# Editing a nanobody against 3-dehydroquinate dehydratase

The target was 3-dehydroquinate dehydratase from Candidatus Hakubella thermalkaliphila.

Target sequence: MKLELFQSNHEGEIIDRIHQAIGQTDILIINPGALTHYSYSLRDALAAADMVKIEVHISNIYAREEWRRTSVISPVVDGVISGCGSYGYELSLLAGLDLHQRRRSPSA

Starting nanobody, numbered sequentially along the chain: QLQLVESGGGLVQAGGSMRLSCAASRNTELFTMGWHRQAPGKQRELVAKIFLNIPEYADSVKGRFTISRDNTKNTVYLQMNSLKVEDTAVYYCAAYDVPTRLAYWGQGTQVTVSS

This is the structural model for those sequences.
Amino acid sequence: MKLELFQSNHEGEIIDRIHQAIGQTDILIINPGALTHYSYSLRDALAAADMVKIEVHISNIYAREEWRRTSVISPVVDGVISGCGSYGYELSLLAGLDLHQRRRSPSA
Amino acid sequence: QLQLVESGGGLVQAGGSMRLSCAASRNTELFTMGWHRQAPGKQRELVAKIFLNIPEYADSVKGRFTISRDNTKNTVYLQMNSLKVEDTAVYYCAAYDVPTRLAYWGQGTQVTVSS
Repeated sequence: MKLELFQSNHEGEIIDRIHQAIGQTDILIINPGALTHYSYSLRDALAAADMVKIEVHISNIYAREEWRRTSVISPVVDGVISGCGSYGYELSLLAGLDLHQRRRSPSA
Repeated sequence: QLQLVESGGGLVQAGGSMRLSCAASRNTELFTMGWHRQAPGKQRELVAKIFLNIPEYADSVKGRFTISRDNTKNTVYLQMNSLKVEDTAVYYCAAYDVPTRLAYWGQGTQVTVSS
């Protein structure tokens, strides 16, 4: 298994990285931060991406103020893990591996 | 099939500092790496862990201890500052391979904090 890590404070750099992952990556795990709530550009990039996609948040986004409780990202990913702390990244990797394996071997 | 070797333990005065190292026999990029400690007569407890450069600390050490890793050397570090007598324990390096869920442990290194 090969792991690539990327972080950027710039929305465009994140989108470019997602585009670069198309056809090259089996599992994408993303913590979109504040972009979660308003970035339709990020949503479009994720919708175009062809791999298993997991959205992760350290805190529980549903325990926040009203505008922070909505994710424009969640409709275009395969799973969401929220409020599990840093353990959410381990959970995201395990979930992504399972979903990827199920797509390769849909054993009903 | 993963070997972990701790080093850097010893005797230190309260208020002092010490750095522990844990060298892994191969790449641990997809592992959660961590330090646990066991004081005499107590259960082993998590001190700090790190996965994908994201650290997590026990409340008792937060602000005093820092976990870090150098993937080019397959090594994880625990920087311990403002040491207290209650930090006295055997410190164990642990590696958890996230994809396979297999866990590996080092042999431990003694840290003794004198008042």

All structures and binding outcomes described here were computed, not measured.

## 1. F51Y and P99Y

The first variant changed the starting template from F to Y at position 51 in CDR2 and from P to Y at position 99 in CDR3. F51 had rested against the target's Y89 and E90, and P99 against its M1, L93 and L97.

The prediction placed the pair below the template. No reliable bound arrangement emerged, so the loss could not be traced to either edit, and neither was kept.

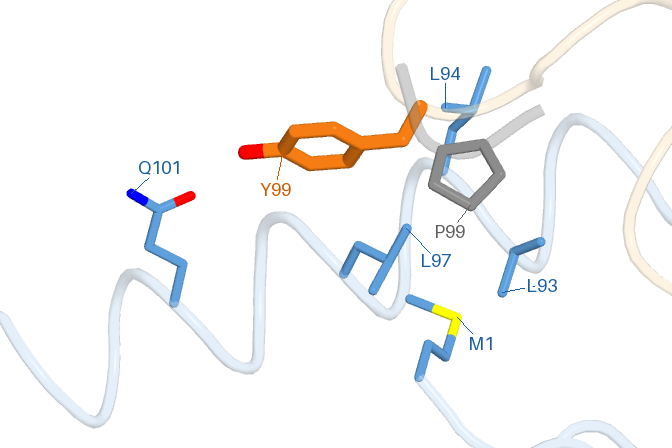
P99Y overlaid on the template's pose near target M1, L93, L94 and L97, with the old side chain gray, the new one orange and target residues blue. Dashes in these pictures mark polar contacts in a single prediction; a bond that most other predictions lack is treated as absent in the text.

## 2. F51Y

This variant made the edit of F to Y at position 51 alone, altering the ring that lay against target Y89 and E90.

In the model, this seemed unfavorable to binding, and F51 stayed. The nanobody could not be placed with confidence. Tyrosine adds only a hydroxyl, so the site may have lacked either room or a hydrogen-bond partner for that group.

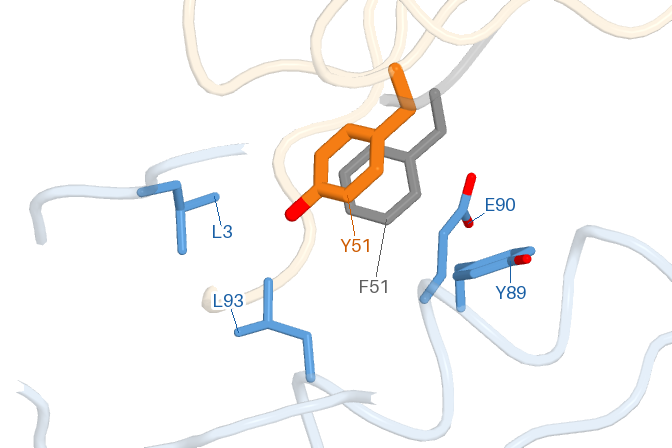
F51Y beside target L3, Y89, E90 and L93.

## 3. P99Q

The edit was P to Q at position 99, where proline had touched the target's M1, L93 and L97.

What it produced was essentially unaltered predicted binding, and it was not adopted. Q99 touched only target L97, and the binder's V98 lost contact with target L93. This template apparently did not depend on everything the proline touched.

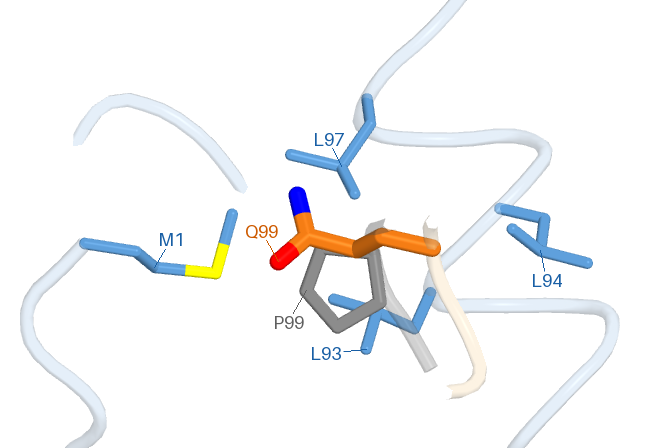
P99Q with target M1, L93, L94 and L97.

## 4. E29M and F51M

Next came E to M at position 29 in CDR1, with F to M at position 51. E29 had leaned on target L3, and F51 on target Y89 and E90.

For this pair, the model expected binding to fall, so the template stood. There was no trustworthy pose to inspect. Flexible methionine may have been a poor substitute for the flat ring at 51, though the edits were not separated.

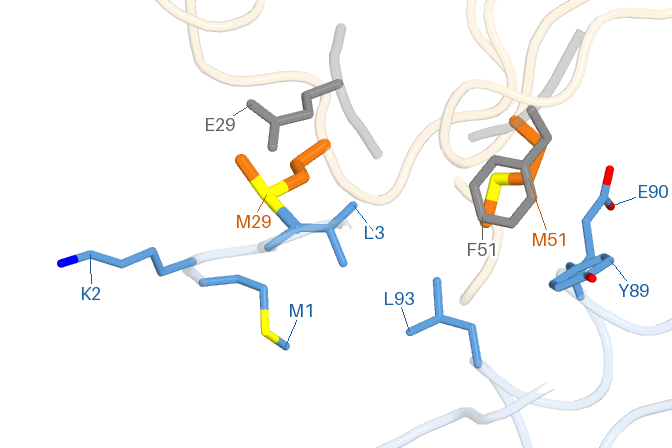
F51M and E29M among target M1, K2, L3, Y89, E90 and L93.

## 5. T32N

In CDR1, T to N at position 32 replaced a threonine that had hydrogen-bonded to target E90.

The computed verdict was no real change from the template, which retained T32. N32 also bonded to target E90, suggesting that a small amide could serve as well as a hydroxyl beside that carboxylate.

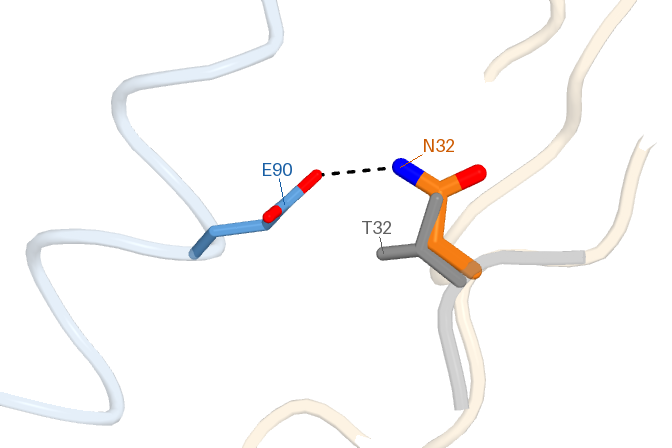
T32N next to target E90.

## 6. L30I and L52D

This variant combined L to I at position 30 in CDR1 with L to D at position 52 in CDR2. L30 had contacted the target's M1 and L3, and L52 its L3 and L5.

Modelling put the combination below the template, and it was dropped. No convincing complex was found. Burying a charged aspartate among leucines is usually costly, which offered a likely explanation, but the altered branching at 30 could also have contributed.

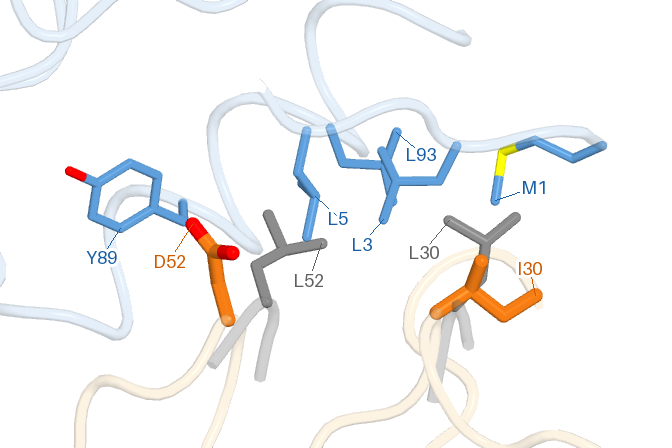
L30I and L52D near target M1, L3, L5, Y89 and L93.

## 7. F51R and V98R

The edits were F to R at position 51 and V to R at position 98 in CDR3. F51 had sat against target Y89 and E90, and V98 against target E90, L93 and L94.

Together they appeared to hurt predicted binding and were discarded. The binding geometry was left uncertain. Although target E90 offered a negative charge, its mostly hydrophobic surroundings may have been unable to accommodate long, charged side chains at these positions.

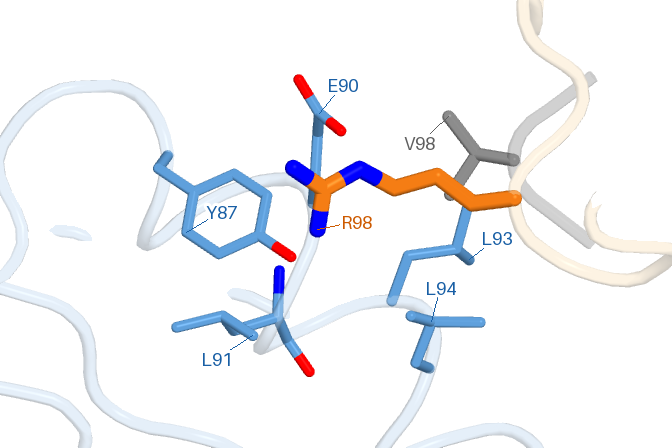
V98R superimposed on the template's pose, with target Y87, E90, L91, L93 and L94.

## 8. E29V

E to V at position 29 removed the charge from a side chain that had rested on target L3.

What came of it was about the same modelled binding, so E29 remained. V29 still touched target L3, which implied that this contact neither needed an acid nor gained much from a purely nonpolar residue.

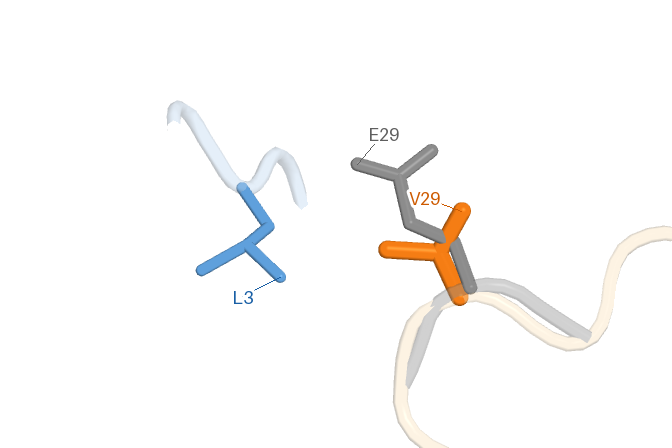
E29V against target L3.

## 9. L52F

The edit of L to F at position 52 enlarged a CDR2 residue that had lain against the target's L3 and L5.

Here the model expected binding to rise sharply, and the variant became the template. F52 preserved those contacts and also reached target Y89, on a helix, and I29, on a strand. The larger side chain probably filled hydrophobic space that leucine had left open.

Other contacts shifted too. The binder's L30 traded target L3 for L93, its F51 also met target L93, and its E29 gained a hydrogen bond to the backbone of target L3.

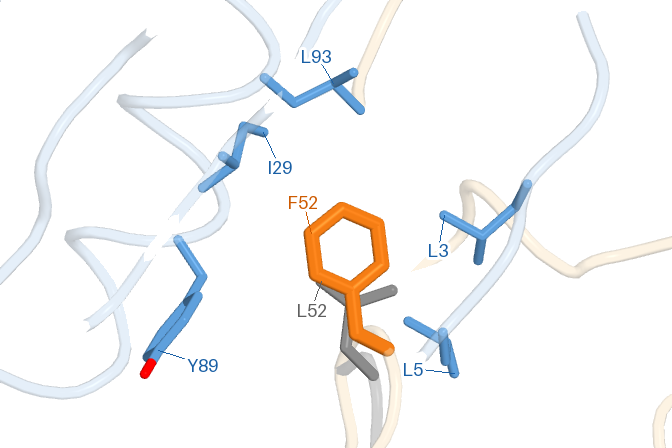
L52F among target L3, L5, I29, Y89 and L93.

## 10. F52I and I54Y

Both edits fell in CDR2: F to I at position 52 and I to Y at position 54. F52 had spanned target L3, L5, I29 and Y89, while I54 had touched target Y89.

The computed result was a step back from the template, and neither edit survived. Y54 still met target Y89, but I52 reached only target L3 and L5. The binder also lost E29's backbone hydrogen bond, L30's contact with target L93 and N53's with target L5. Shorter reach at 52 was a plausible cause, although a cost from Y54 could not be excluded.

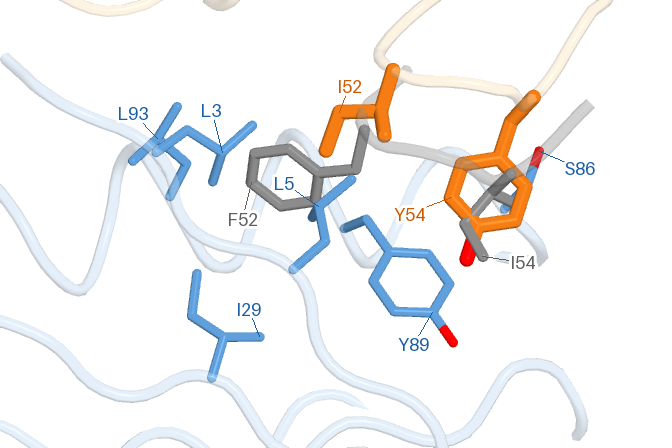
F52I and I54Y with target L3, L5, I29, S86, Y89 and L93.

## 11. E29D and Y96R

This variant paired E to D at position 29 with Y to R at position 96 in CDR3. The binder's E29 had touched target L3 and hydrogen-bonded to its backbone, while Y96 had only grazed target E90.

The prediction ranked the pair above the template, and both edits were carried forward. D29 stayed against target L3 without the hydrogen bond, and R96 formed a salt bridge with target E90. That charge pairing was the likelier source of the gain, but neither edit was tested alone.

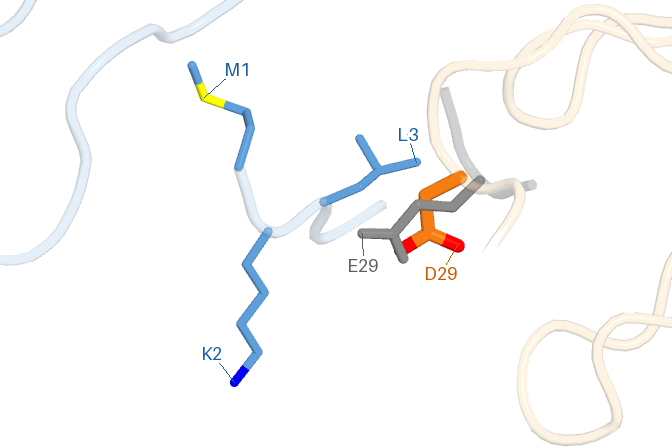
E29D beside target M1, K2 and L3.

## 12. F51Y and R96W

F to Y at position 51 was now combined with R to W at position 96. F51 had contacted target Y89, E90 and L93, and R96 had supplied the salt bridge to target E90.

These edits seemed strongly unfavorable to modelled binding and were rejected. No dependable pose was available. Tryptophan cannot form a salt bridge, and tyrosine at 51 had already fared poorly alone, so both may have contributed.

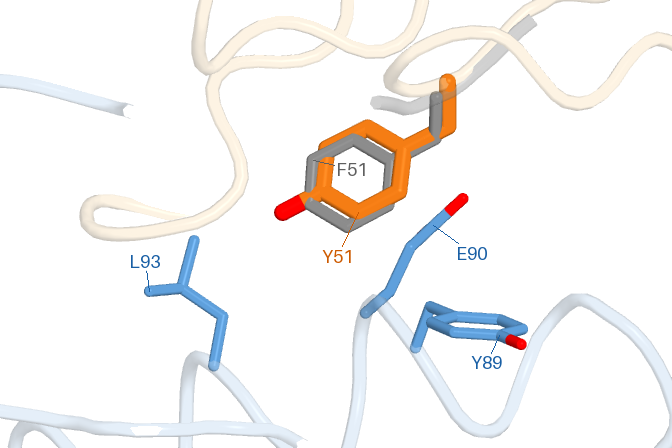
F51Y near target Y89, E90 and L93.

## 13. E56D and P99V

The edits were E to D at position 56 in CDR2 and P to V at position 99. E56 had hydrogen-bonded to target S86, and P99, in this template, had lain against target L93 and L97.

What they produced was much weaker predicted binding, leaving the template unchanged. D56 maintained the hydrogen bond, but V99 only brushed target L94 and L97. The binder's L30 and N53 also lost target L93 and L5, respectively.

Valine may have reshaped a loop that proline had held rigid. However, glutamine had been tolerated at 99 in an earlier template, so losing proline was not a sufficient explanation, and D56 could have shared responsibility.

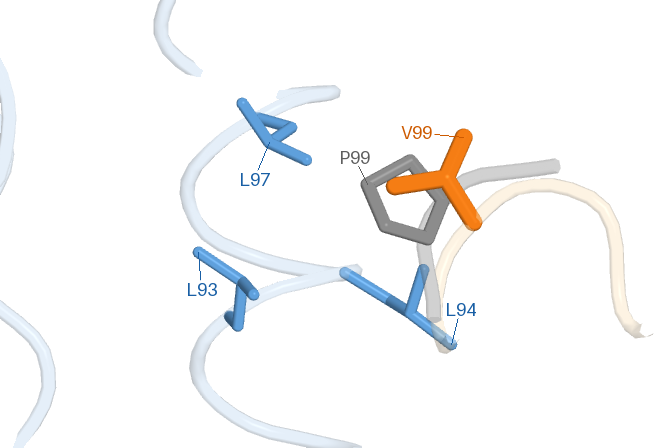
P99V with target L93, L94 and L97.

## 14. L30I and R96L

This variant introduced L to I at position 30 and R to L at position 96. L30 had touched target M1 and L93, while R96 had paired with target E90.

The model expected binding to fall steeply, and the edits were set aside. It could not settle on a bound structure. Removing the salt bridge was a reasonable suspect, but L30I had also been part of the loss in variant 6 and had not been isolated.

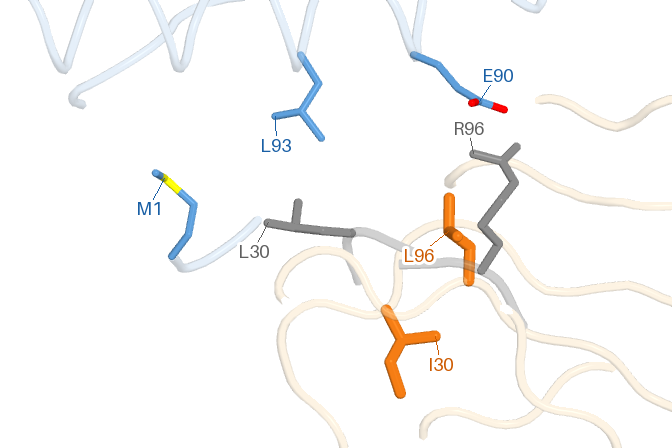
L30I and R96L laid over the template's pose, with target M1, E90 and L93.

## 15. F51S

F to S at position 51 put a small polar residue where the ring had covered target Y89, E90 and L93.

The predicted outcome was a large regression from the template, so F51 stayed. S51 hydrogen-bonded to target E90 but gave up the ring's packing. The binder's F52 shifted from target L5 toward E90 and L93, its L30 moved from target L93 to L3, and its D29 lost target L3. A new hydrogen bond apparently could not replace a broad nonpolar surface that may also have kept neighboring residues in position.

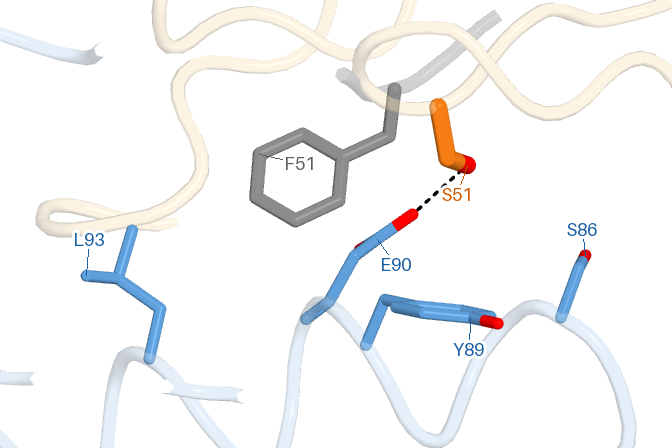
F51S beside target S86, Y89, E90 and L93.

## 16. F52M

The edit was F to M at position 52, whose ring had contacted the target's L3, L5, I29 and Y89.

The calculation placed it level with the template, which kept F52. M52 lost target I29 but still reached target L3, L5 and Y89, while the binder's L30 exchanged target L93 for L3. A long hydrophobic side chain therefore seemed sufficient, even without an aromatic ring or the contact with target I29.

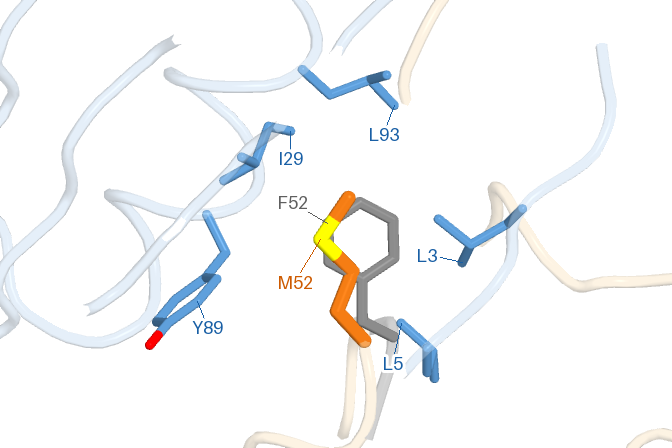
F52M among target L3, L5, I29, Y89 and L93.

## 17. F52V

F to V at position 52 put a short, branched residue in place of the ring that had linked target L3 and L5 with I29 and Y89.

This appeared unfavorable to predicted binding and was not retained. V52 touched only target L3 and L5, and the binder's L30 again swapped target L93 for L3. Because methionine had caused that same swap without penalty, failure to reach target Y89 was the better explanation. Leucine and isoleucine had also fallen short of it.

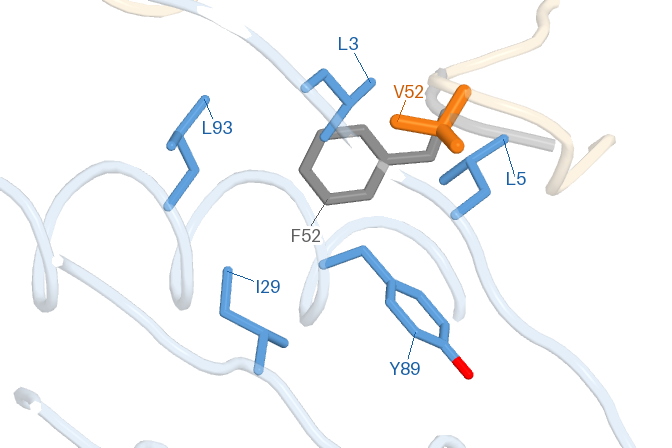
F52V with target L3, L5, I29, Y89 and L93.

## 18. E56S

E to S at position 56 shortened and neutralized the residue that had hydrogen-bonded to target S86.

For this edit, the model expected binding to hold, and the template kept E56. S56 made only glancing contact with target S86, so the hydrogen bond probably contributed little. That made P99V the likelier cause of the loss in variant 13, without proving it.

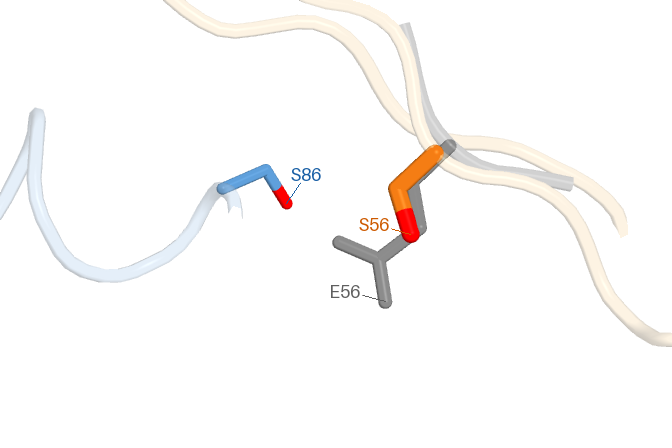
E56S next to target S86.

## The final design and what the target favored

The best design was variant 11, which carried E to D at position 29, L to F at position 52 and Y to R at position 96. Its predicted binding was far better than the starting nanobody's, with moderate confidence in the modelled interface.

Final sequence: QLQLVESGGGLVQAGGSMRLSCAASRNTDLFTMGWHRQAPGKQRELVAKIFFNIPEYADSVKGRFTISRDNTKNTVYLQMNSLKVEDTAVYYCAARDVPTRLAYWGQGTQVTVSS

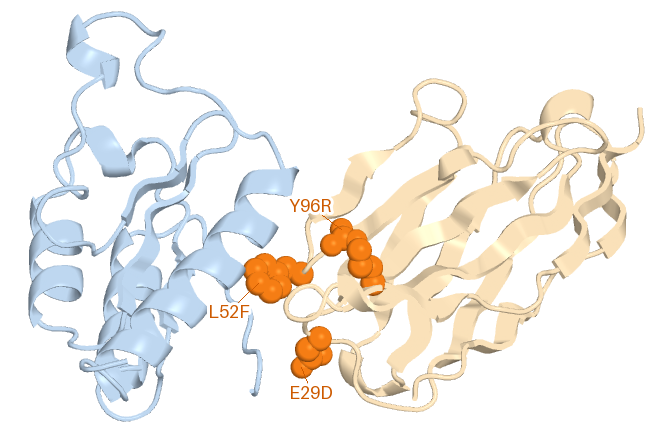
The whole final complex, with the target pale blue, the binder pale orange and side chains that differ from the start as orange spheres.

The predictions favored hydrophobic coverage of the surface running from the target's L3 and L5 to its helical Y89 and L93, with binder positions 51 and 52 carrying much of the interface. Position 51 did best with phenylalanine, and even tyrosine was disfavored. Position 52 called for a nonpolar side chain long enough to reach target Y89, either phenylalanine or methionine. The binder's L30, I54, V98 and P99 extended the packing, though their individual importance was less clear.

Around target E90, the favored design placed arginine at binder position 96 and a small hydrogen-bond donor at 32, although the arginine's benefit was inferred only from paired edits. Binder positions 29 and 56 appeared more tolerant. The predictions argued against polar replacements at 51 and short side chains at 52 and, less certainly, against placing a charge at 52 or 98, putting valine at 99 or giving up the positive charge at 96.